The target was a TIGR04076 family protein from the Terrabacteria group.

Target sequence: MSDRSANDETELYDLRIVVDRIEGRSVCGLAVGDYFEVTESSRLRMPEGKHFCMYALAAVLPLLPAKQRRLPAGDWLEIDTEVACPDPEERLIMRIERRGMSTMRTSDLT

Starting minibinder sequence: GKYKVRVLLKLPDGTIKTLKDDEVEVEVEPPKERPDYTKVKVTVIFDKDYKPPQVIVVVKKGKVNYVSSADASGFKEKNGKIQVTLIFDVWN

The predicted pose of the binder on its target:
């Protein structure tokens, strides 16, 4: 059955998720420029000694697997980078940056 | 309308499938006031045989995206289809 292609590897974008702006009142200790990264398949990385707000994290996480992959050309999701944390008092917007590529075995994708 | 919606299935093989518009229903509550947010209700219907570990739903207003997701705990099965409903608080 398994007539493997020669390409058992998948490339995923490494991502940096950066607080782009806070248009209301900051409530969870984040400042513009704070970030976390996702590399390989779903590995979250933080700068040493820094934190990220759990609620902001939860708001963006579900989109990250899709942004690690190329979406159909011309789809607005392929181009768009901005994701809201839904707290209307804080109005925090994160920007998803594609930073580079990690190569993974396709069987290791999560 | 002012809202765009995209629905993605994360499939068991690790690929991402975009659902067609006719597999998605969107309901926006009519405003009678101007609260801090508008509720947007998205209902997704797909073939149960996709068996996705995750369904991702994105609501776009302007340049800003609001994201939510569901796994099997949120799925309702009827007639060979899975139905999932997610509610978004989108800033005014």
């Amino acid at each position: 059955m398994s007539d493997r292609s020669a390409n058992d590897e998948t490339e995923l974008y490494d991502l940096r998720i950066v607080v782009d702006r806070i248009e209301g009142r900051s409530v969870c200790g984040l400042a513009v420029g704070d970030y976390f990264e996702v590399t390989e398949s779903s590995r979250l990385r933080m700068p040493e000694g820094k934190h990220f707000c759990m609620y902001a994290l939860a708001a963006v996480l579900p989109l990250l697997p899709a942004k690690q992959r190329r979406l159909p050309a011309g789809d607005w999701l392929e181009i768009d980078t901005e994701v809201a944390c839904p707290d209307p008092e804080e109005r925090l917007i994160m920007r998803i940056e594609r930073r580079g590529m990690s190569t993974m075995r396709t069987s290791d994708l999560t | 309308g002012k809202y765009k919606v995209r629905v993605l299935l994360k499939l068991p093989d690790g690929t991402i499938k975009t659902l067609k518009d006719d597999e998605v229903e969107v309901e926006v509550e009519p405003p009678k006031e101007r609260p801090d947010y508008t509720k947007v209700k998205v209902t997704v219907i797909f073939d149960k045989d996709y068996k996705p570990p995750q369904v991702i739903v994105v609501v776009k207003k302007g340049k800003v995206n609001y994201v939510s997701s569901a796994d099997a705990s949120g799925f309702k099965e009827k007639n060979g289809k899975i139905q999932v409903t997610l509610i978004f608080d989108v800033w005014n």

All structures and outcomes here are computational predictions, not assay results.

The first variant carried the binder mutations V58K and S68A. V58, in strand 5, rested on the target's W76 and L77, while S68, in strand 6, only grazed target P62. The pair came out far behind the starting design in the prediction. K58 met target L63 and W76 and formed a salt bridge with D80, but left L77; A68 had no steady contact. Binder R6 also lost its salt bridge to target D75. Placing a charge among hydrophobic side chains may have cost more than the new ion pair returned.

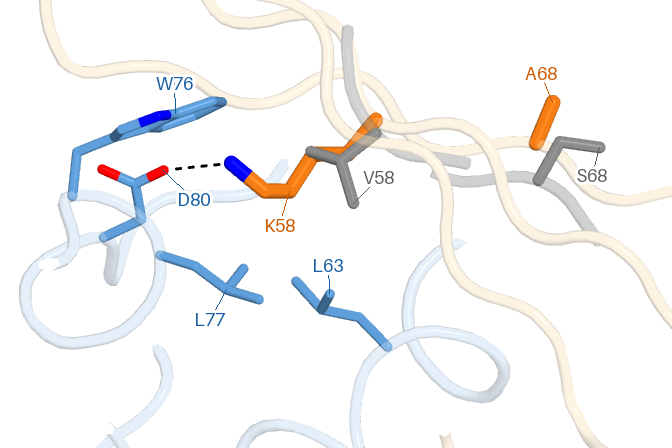
V58K and S68A, with old side chains in gray, new ones in orange, and target L63, W76, L77 and D80 in blue. Throughout, dashed lines are the polar contacts of just the one model drawn; the text follows the consensus of the predictions, so the two can differ.

K63F and Y66F were tried next. K63, in a loop, brushed the target's D80 and E82, and Y66, in strand 6, lay against target A84. The prediction put this variant far behind the start. F63 skimmed target E82 and F66 kept A84, while binder R6 switched its salt bridge from target D75 to D80. Removing a positive charge near acidic residues or losing the tyrosine hydroxyl could have mattered, but the contacts did not explain so large a drop.

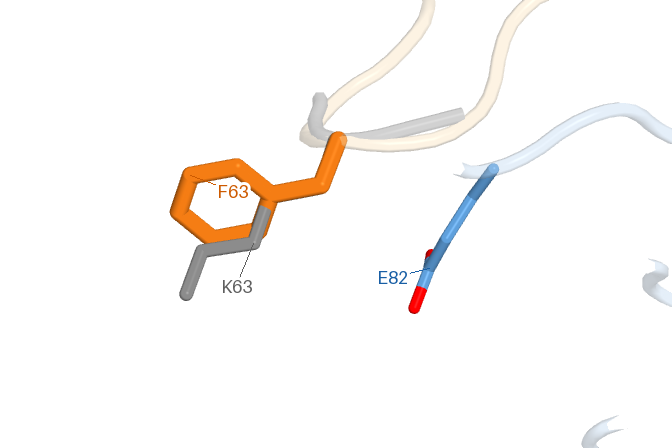
K63F beside target E82.

Another variant combined Y37W and V58F. Y37, in strand 4, leaned on target P88, and V58 covered target W76 and L77. It finished far behind in the prediction. W37 retained target P88 and F58 added L63, but binder V67 lost target P62 and V83. The phenylalanine plausibly crowded its neighbor off the hydrophobic surface, although the tryptophan could have contributed.

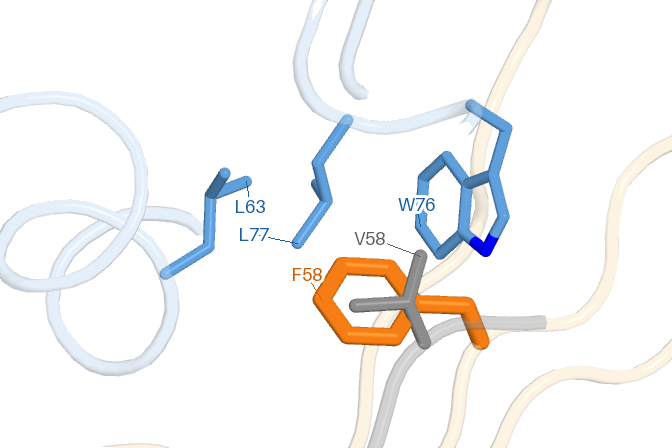
V58F with target L63, W76 and L77.

K4R was paired with V67I. K4, in strand 1, lay along the target's W76, and V67, in strand 6, sat among target P62, L63 and V83. These mutations came out behind the start in the prediction. R4 still touched target W76, while I67 kept L63 and V83 but lost P62, suggesting that even one extra carbon fitted poorly there.

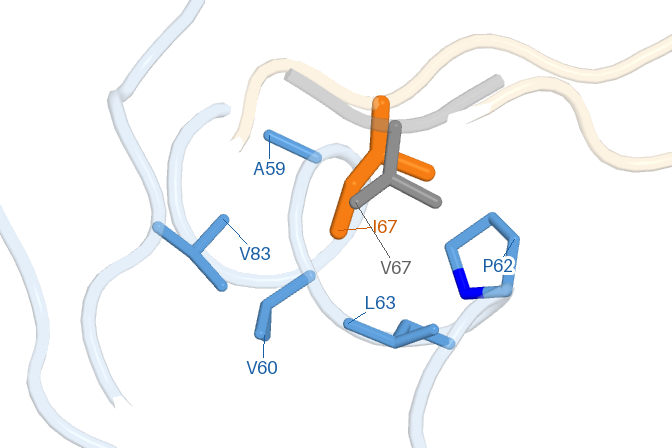
V67I among target A59, V60, P62, L63 and V83.

S68T and N92D followed. S68 had only a glancing contact with target P62, while the binder's terminal N92 made a backbone hydrogen bond to target R91. In the prediction, the variant fell behind. T68 made no lasting contact, and D92 lost the hydrogen bond without forming a salt bridge to the arginine. Binder V67 lost target P62 and V83, and binder D21 came near the like-charged target D75, so an unfavorable shift of the binder was a possible cause.

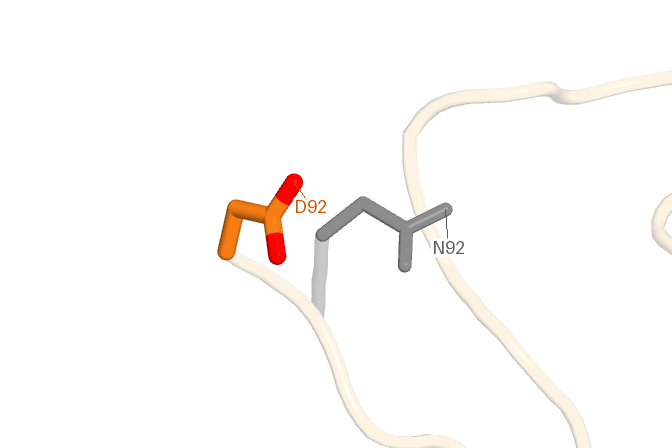
N92D, with the old binder laid onto the new pose and no target residue close enough to draw.

K4P and D36S replaced the lysine on target W76 and a loop aspartate resting on target P88. The prediction placed the variant about level with the start, and it was not kept. P4 still met target W76, while S36 left P88 and only brushed R91. Neither original side chain appeared essential.

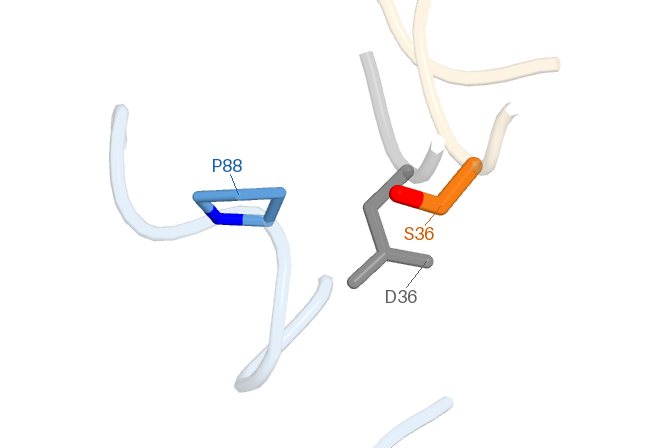
D36S beside target P88.

Y66K and S68L both altered strand 6, where Y66 contacted target A84 and S68 skirted target P62. This variant came out far behind in the prediction. It could not be placed reliably on the target, so its contacts were unknown. Since that strand paired with the target's backbone through binder N65, the mutations may have disturbed a central support of the interface.

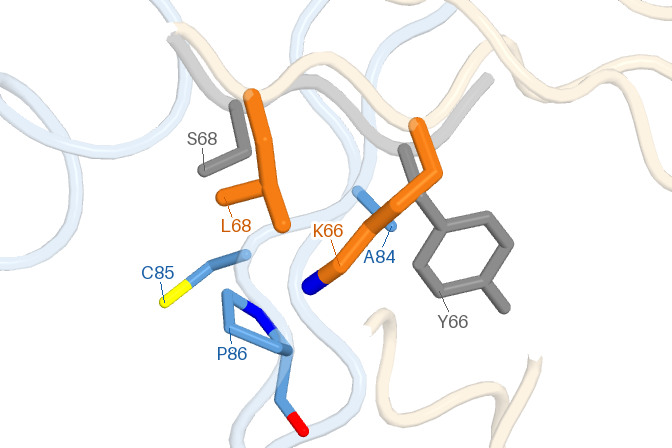
Y66K and S68L, laid onto the earlier design's pose, with target A84, C85 and P86.

V67I was then combined with L8V. L8, in strand 1, reached target L77, and V67 touched target P62, L63 and V83. The prediction left the pair behind the start. The shorter V8 had no steady contact, and I67 again lost target P62. Two setbacks with different partners cast suspicion on the isoleucine, though neither tested it alone.

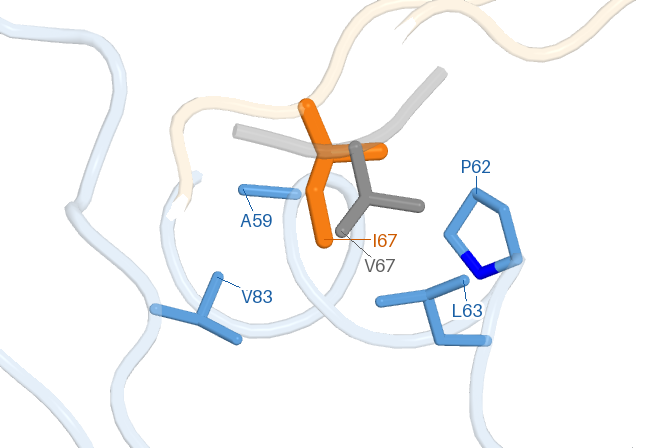
V67I with target A59, P62, L63 and V83.

The next mutations were R6H and W91Y. R6, in strand 1, formed a salt bridge with target D75 and lay over W76 and L77. Binder W91, in strand 8, nestled against the target's A84, P88, R91, L92 and I93. The predicted result was roughly a tie, leaving the start as the running best. H6 gave up the salt bridge and hydrogen-bonded to target W76. Y91 preserved most of the tryptophan's packing and added hydrogen bonds to the backbone of target C85 and L92. Gains and losses may have cancelled, or both mutations may have been neutral.

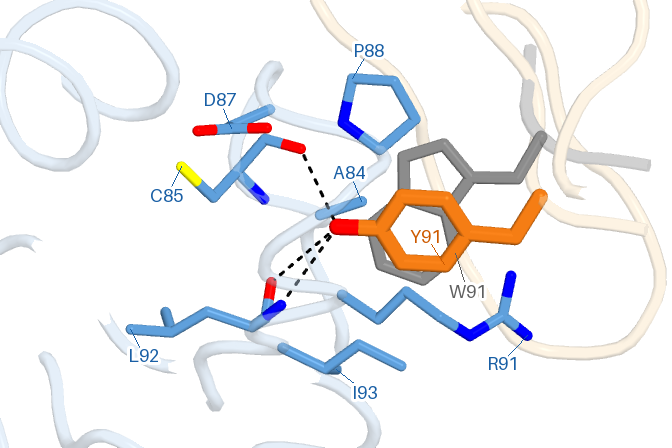
W91Y among target A84, C85, D87, P88, R91, L92 and I93.

W91Y was also tried with K63N. The tryptophan occupied the site around target P88, and the lysine lightly touched target D80 and E82. This variant came out about even in the prediction and was set aside. N63 stayed at the margin, and Y91 made the same hydrogen bonds to the target's backbone. Tyrosine therefore looked like an adequate substitute, its hydroxyl perhaps compensating for a smaller ring.

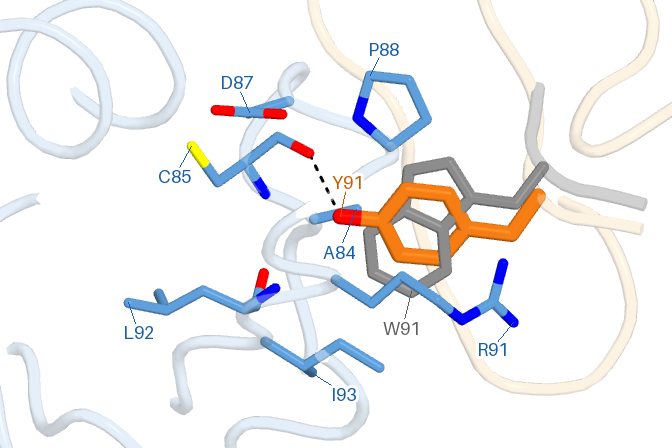
W91Y with the target site including C85, P88 and L92.

E25T and D89Y each removed an acid from the binder. E25, in strand 3, had no steady target contact, and D89, in strand 8, grazed target P86. The variant came out ahead in the prediction and became the running best, carrying both mutations forward. Neither new side chain engaged the target consistently, but binder R34 gained a salt bridge to target E89. Less negative charge may have suited this acidic target or freed the arginine; the effects of the two mutations could not be separated.

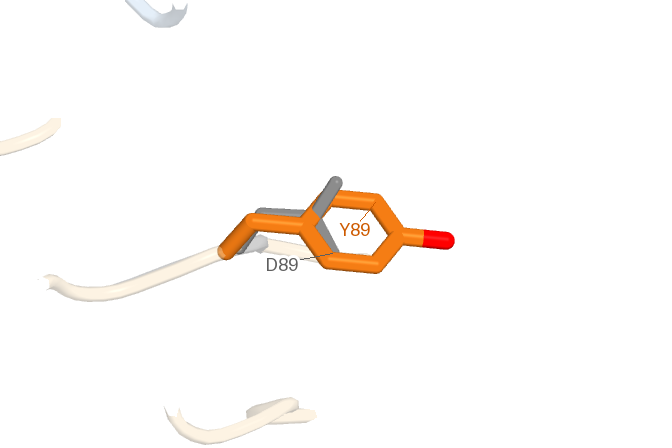
D89Y, with no target residue near enough to draw.

On that background came N65L and W91Y. N65, in strand 6, paired its backbone with target E82 and A84 and made further hydrogen bonds to D80 and the E82 backbone. W91 now touched target A84, R91 and I93. The prediction put the variant ahead, and both mutations entered the running best. L65 preserved the backbone pairing and traded the other hydrogen bonds for packing against target W76, D80 and V83. Y91 reached target P88 and bonded to the backbone of C85 and L92. Because earlier variants with W91Y had only tied, the leucine's hydrophobic contact was the likelier source of the gain, although it was never isolated.

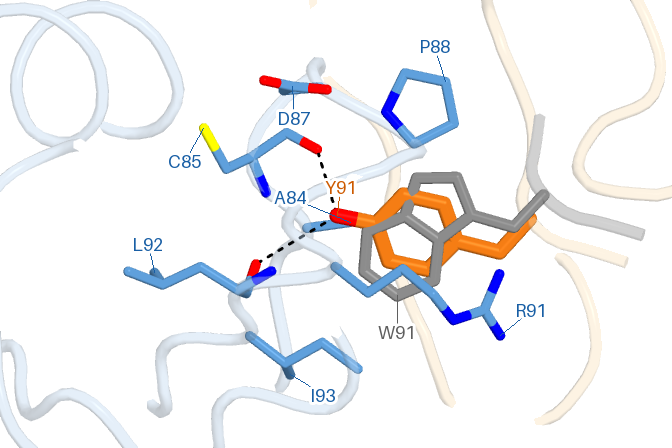
W91Y surrounded by target residues including A84, C85, P88, L92 and I93.

I56L and K63R changed a strand 5 residue resting on target P62 and the loop lysine near target D80 and E82. They drew about level with the running best in the prediction and were not retained. L56 added target L63, R63 remained peripheral, and binder G14 lost its backbone hydrogen bond to target R69. Both positions seemed to tolerate a chemically similar replacement.

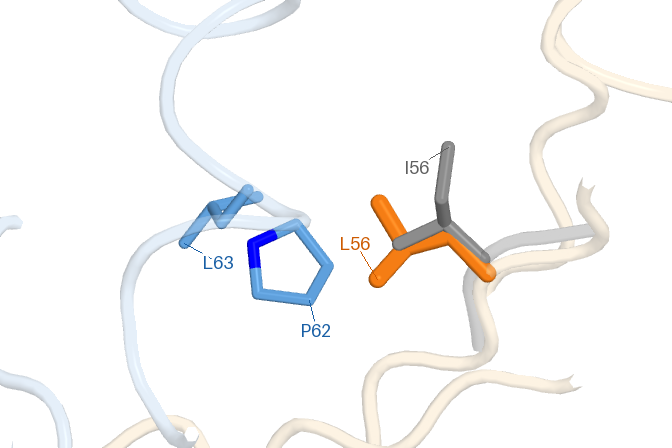
I56L beside target P62 and L63.

E29T, in a loop, and K41Q, in strand 4, replaced binder residues that had no steady contact with the target. This variant moved ahead in the prediction and became the running best. Neither new residue engaged the target, and the net charge was unchanged. The contacts offered no explanation for the gain.

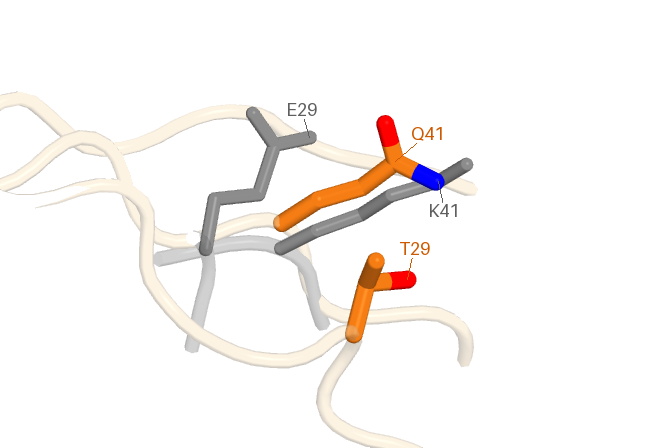
E29T and K41Q, with the old binder laid onto the new pose and no target residue close enough to draw.

I16F and I56Y introduced aromatic rings. I16, in strand 2, lay against the target's P65 and R69, and I56 against P62. The pair landed far behind the running best in the prediction. Both rings kept the same target partners, but binder S69 lost its contact with target P62. The extra bulk may have held the sheet away from the target helix, though which ring mattered was unclear.

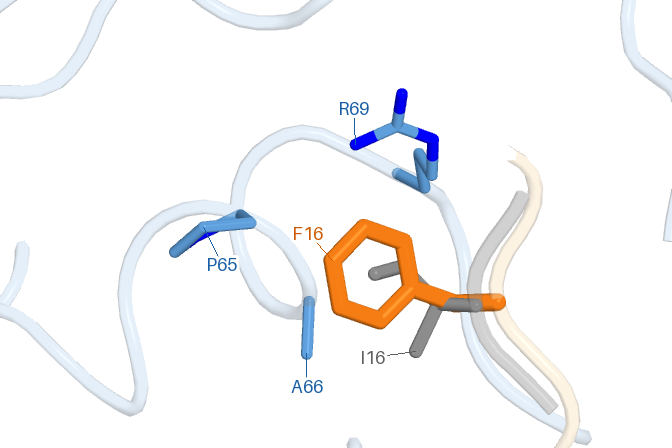
I16F with target P65, A66 and R69.

I16M was tested with Y91F. I16 touched target P65 and R69, while Y91 filled the site around target P88 and hydrogen-bonded to the C85 and L92 backbone. The prediction showed little difference, and the running best stood. M16 kept only target P65; F91 preserved the ring's packing without the hydrogen bonds. This suggested that the aromatic ring mattered more than its hydroxyl.

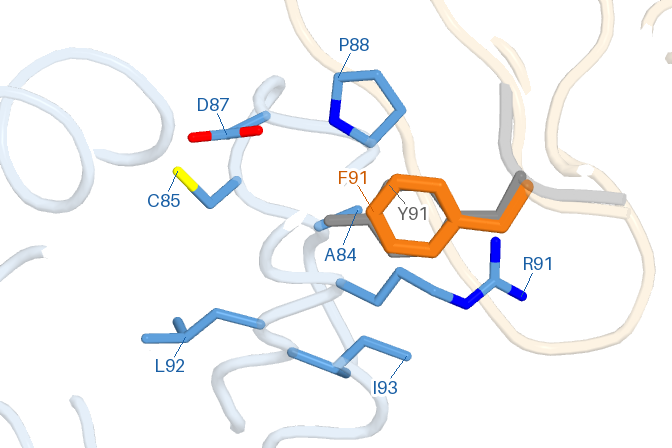
Y91F among target A84, C85, D87, P88, R91, L92 and I93.

K4G and V64A trimmed the lysine on target W76 and a strand 6 valine on target A84. The variant came out about level in the prediction and was not carried forward. G4 scarcely reached target W76, and A64 only skimmed E82 and I93. Meanwhile binder R6 picked up target L77, and binder L65 picked up target V83. The lost contacts were probably minor or offset by these adjustments.

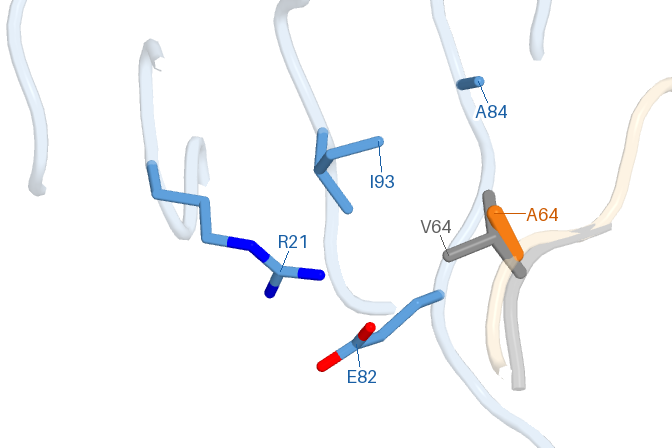
V64A with target R21, E82, A84 and I93.

V58L and V67S replaced the valine on target W76 and L77 and the valine on target P62 and L63. In the prediction, they came out far behind the running best. L58 added target L63, while S67 kept L63, lost P62 and hydrogen-bonded to the backbone of target A59. Binder R6 lost its salt bridge to target D75, and binder L8 lost target L77. A larger residue at 58 may have displaced its neighbors, and serine probably suited the hydrophobic surface poorly.

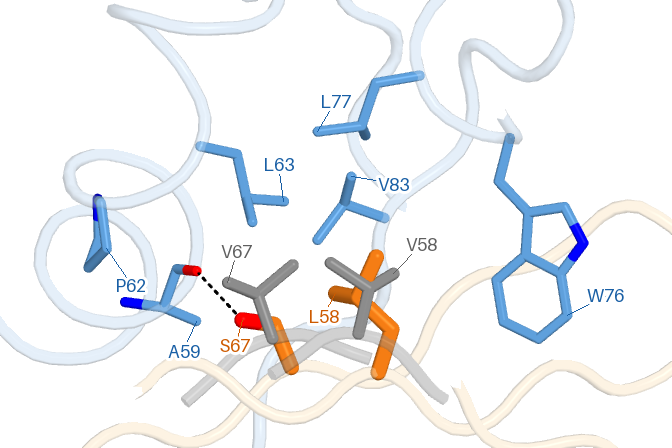
V58L and V67S with target A59, P62, L63, W76, L77 and V83.

The best design overall carried E25T, E29T, K41Q, N65L, D89Y and W91Y. It came out far ahead of the start in the prediction, with a confidently modelled interface.

Final sequence: GKYKVRVLLKLPDGTIKTLKDDEVTVEVTPPKERPDYTKVQVTVIFDKDYKPPQVIVVVKKGKVLYVSSADASGFKEKNGKIQVTLIFYVYN

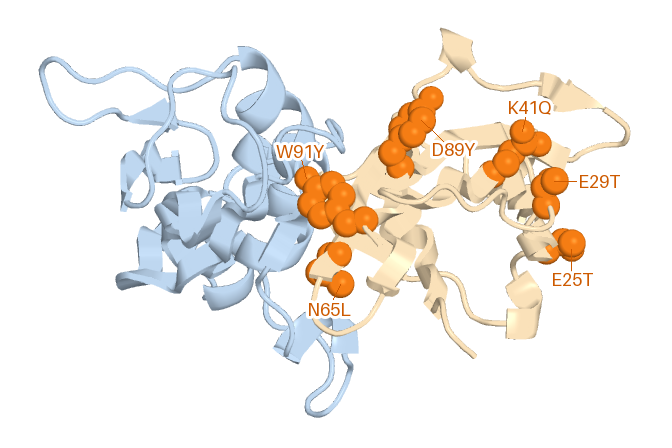
The final complex, with the target in pale blue, the binder in pale orange and side chains that differ from the start as orange spheres.

The predictions favored a binder sheet that covered the target's hydrophobic P62, L63, W76 and L77 with closely fitting aliphatic side chains: leucine at binder position 8, isoleucine or leucine at 56, and valine at 58 and 67. Strand 6 paired with the backbone of target E82 and A84 through position 65, where leucine also reached target W76. Binder position 91 supplied an aromatic ring against target A84, P88, R91 and I93, with tryptophan, tyrosine and phenylalanine all apparently acceptable. Binder R6 and K60 met target D75 and D80 with opposite charges, although the R6 salt bridge seemed replaceable. Variants that removed binder acids outside the main contacts also came out ahead, and binder positions 4, 36 and 64 tolerated smaller residues.

The predictions argued against enlarging or charging binder position 58, making 67 larger or polar, placing rings at both 16 and 56, and altering Y66 or S68. Each of these cautions came from paired mutations, so the share of any single residue remained an inference. An added salt bridge or hydrogen bond was no guarantee of a gain, and every variant that lost a close contact with target P62 came out behind in the prediction.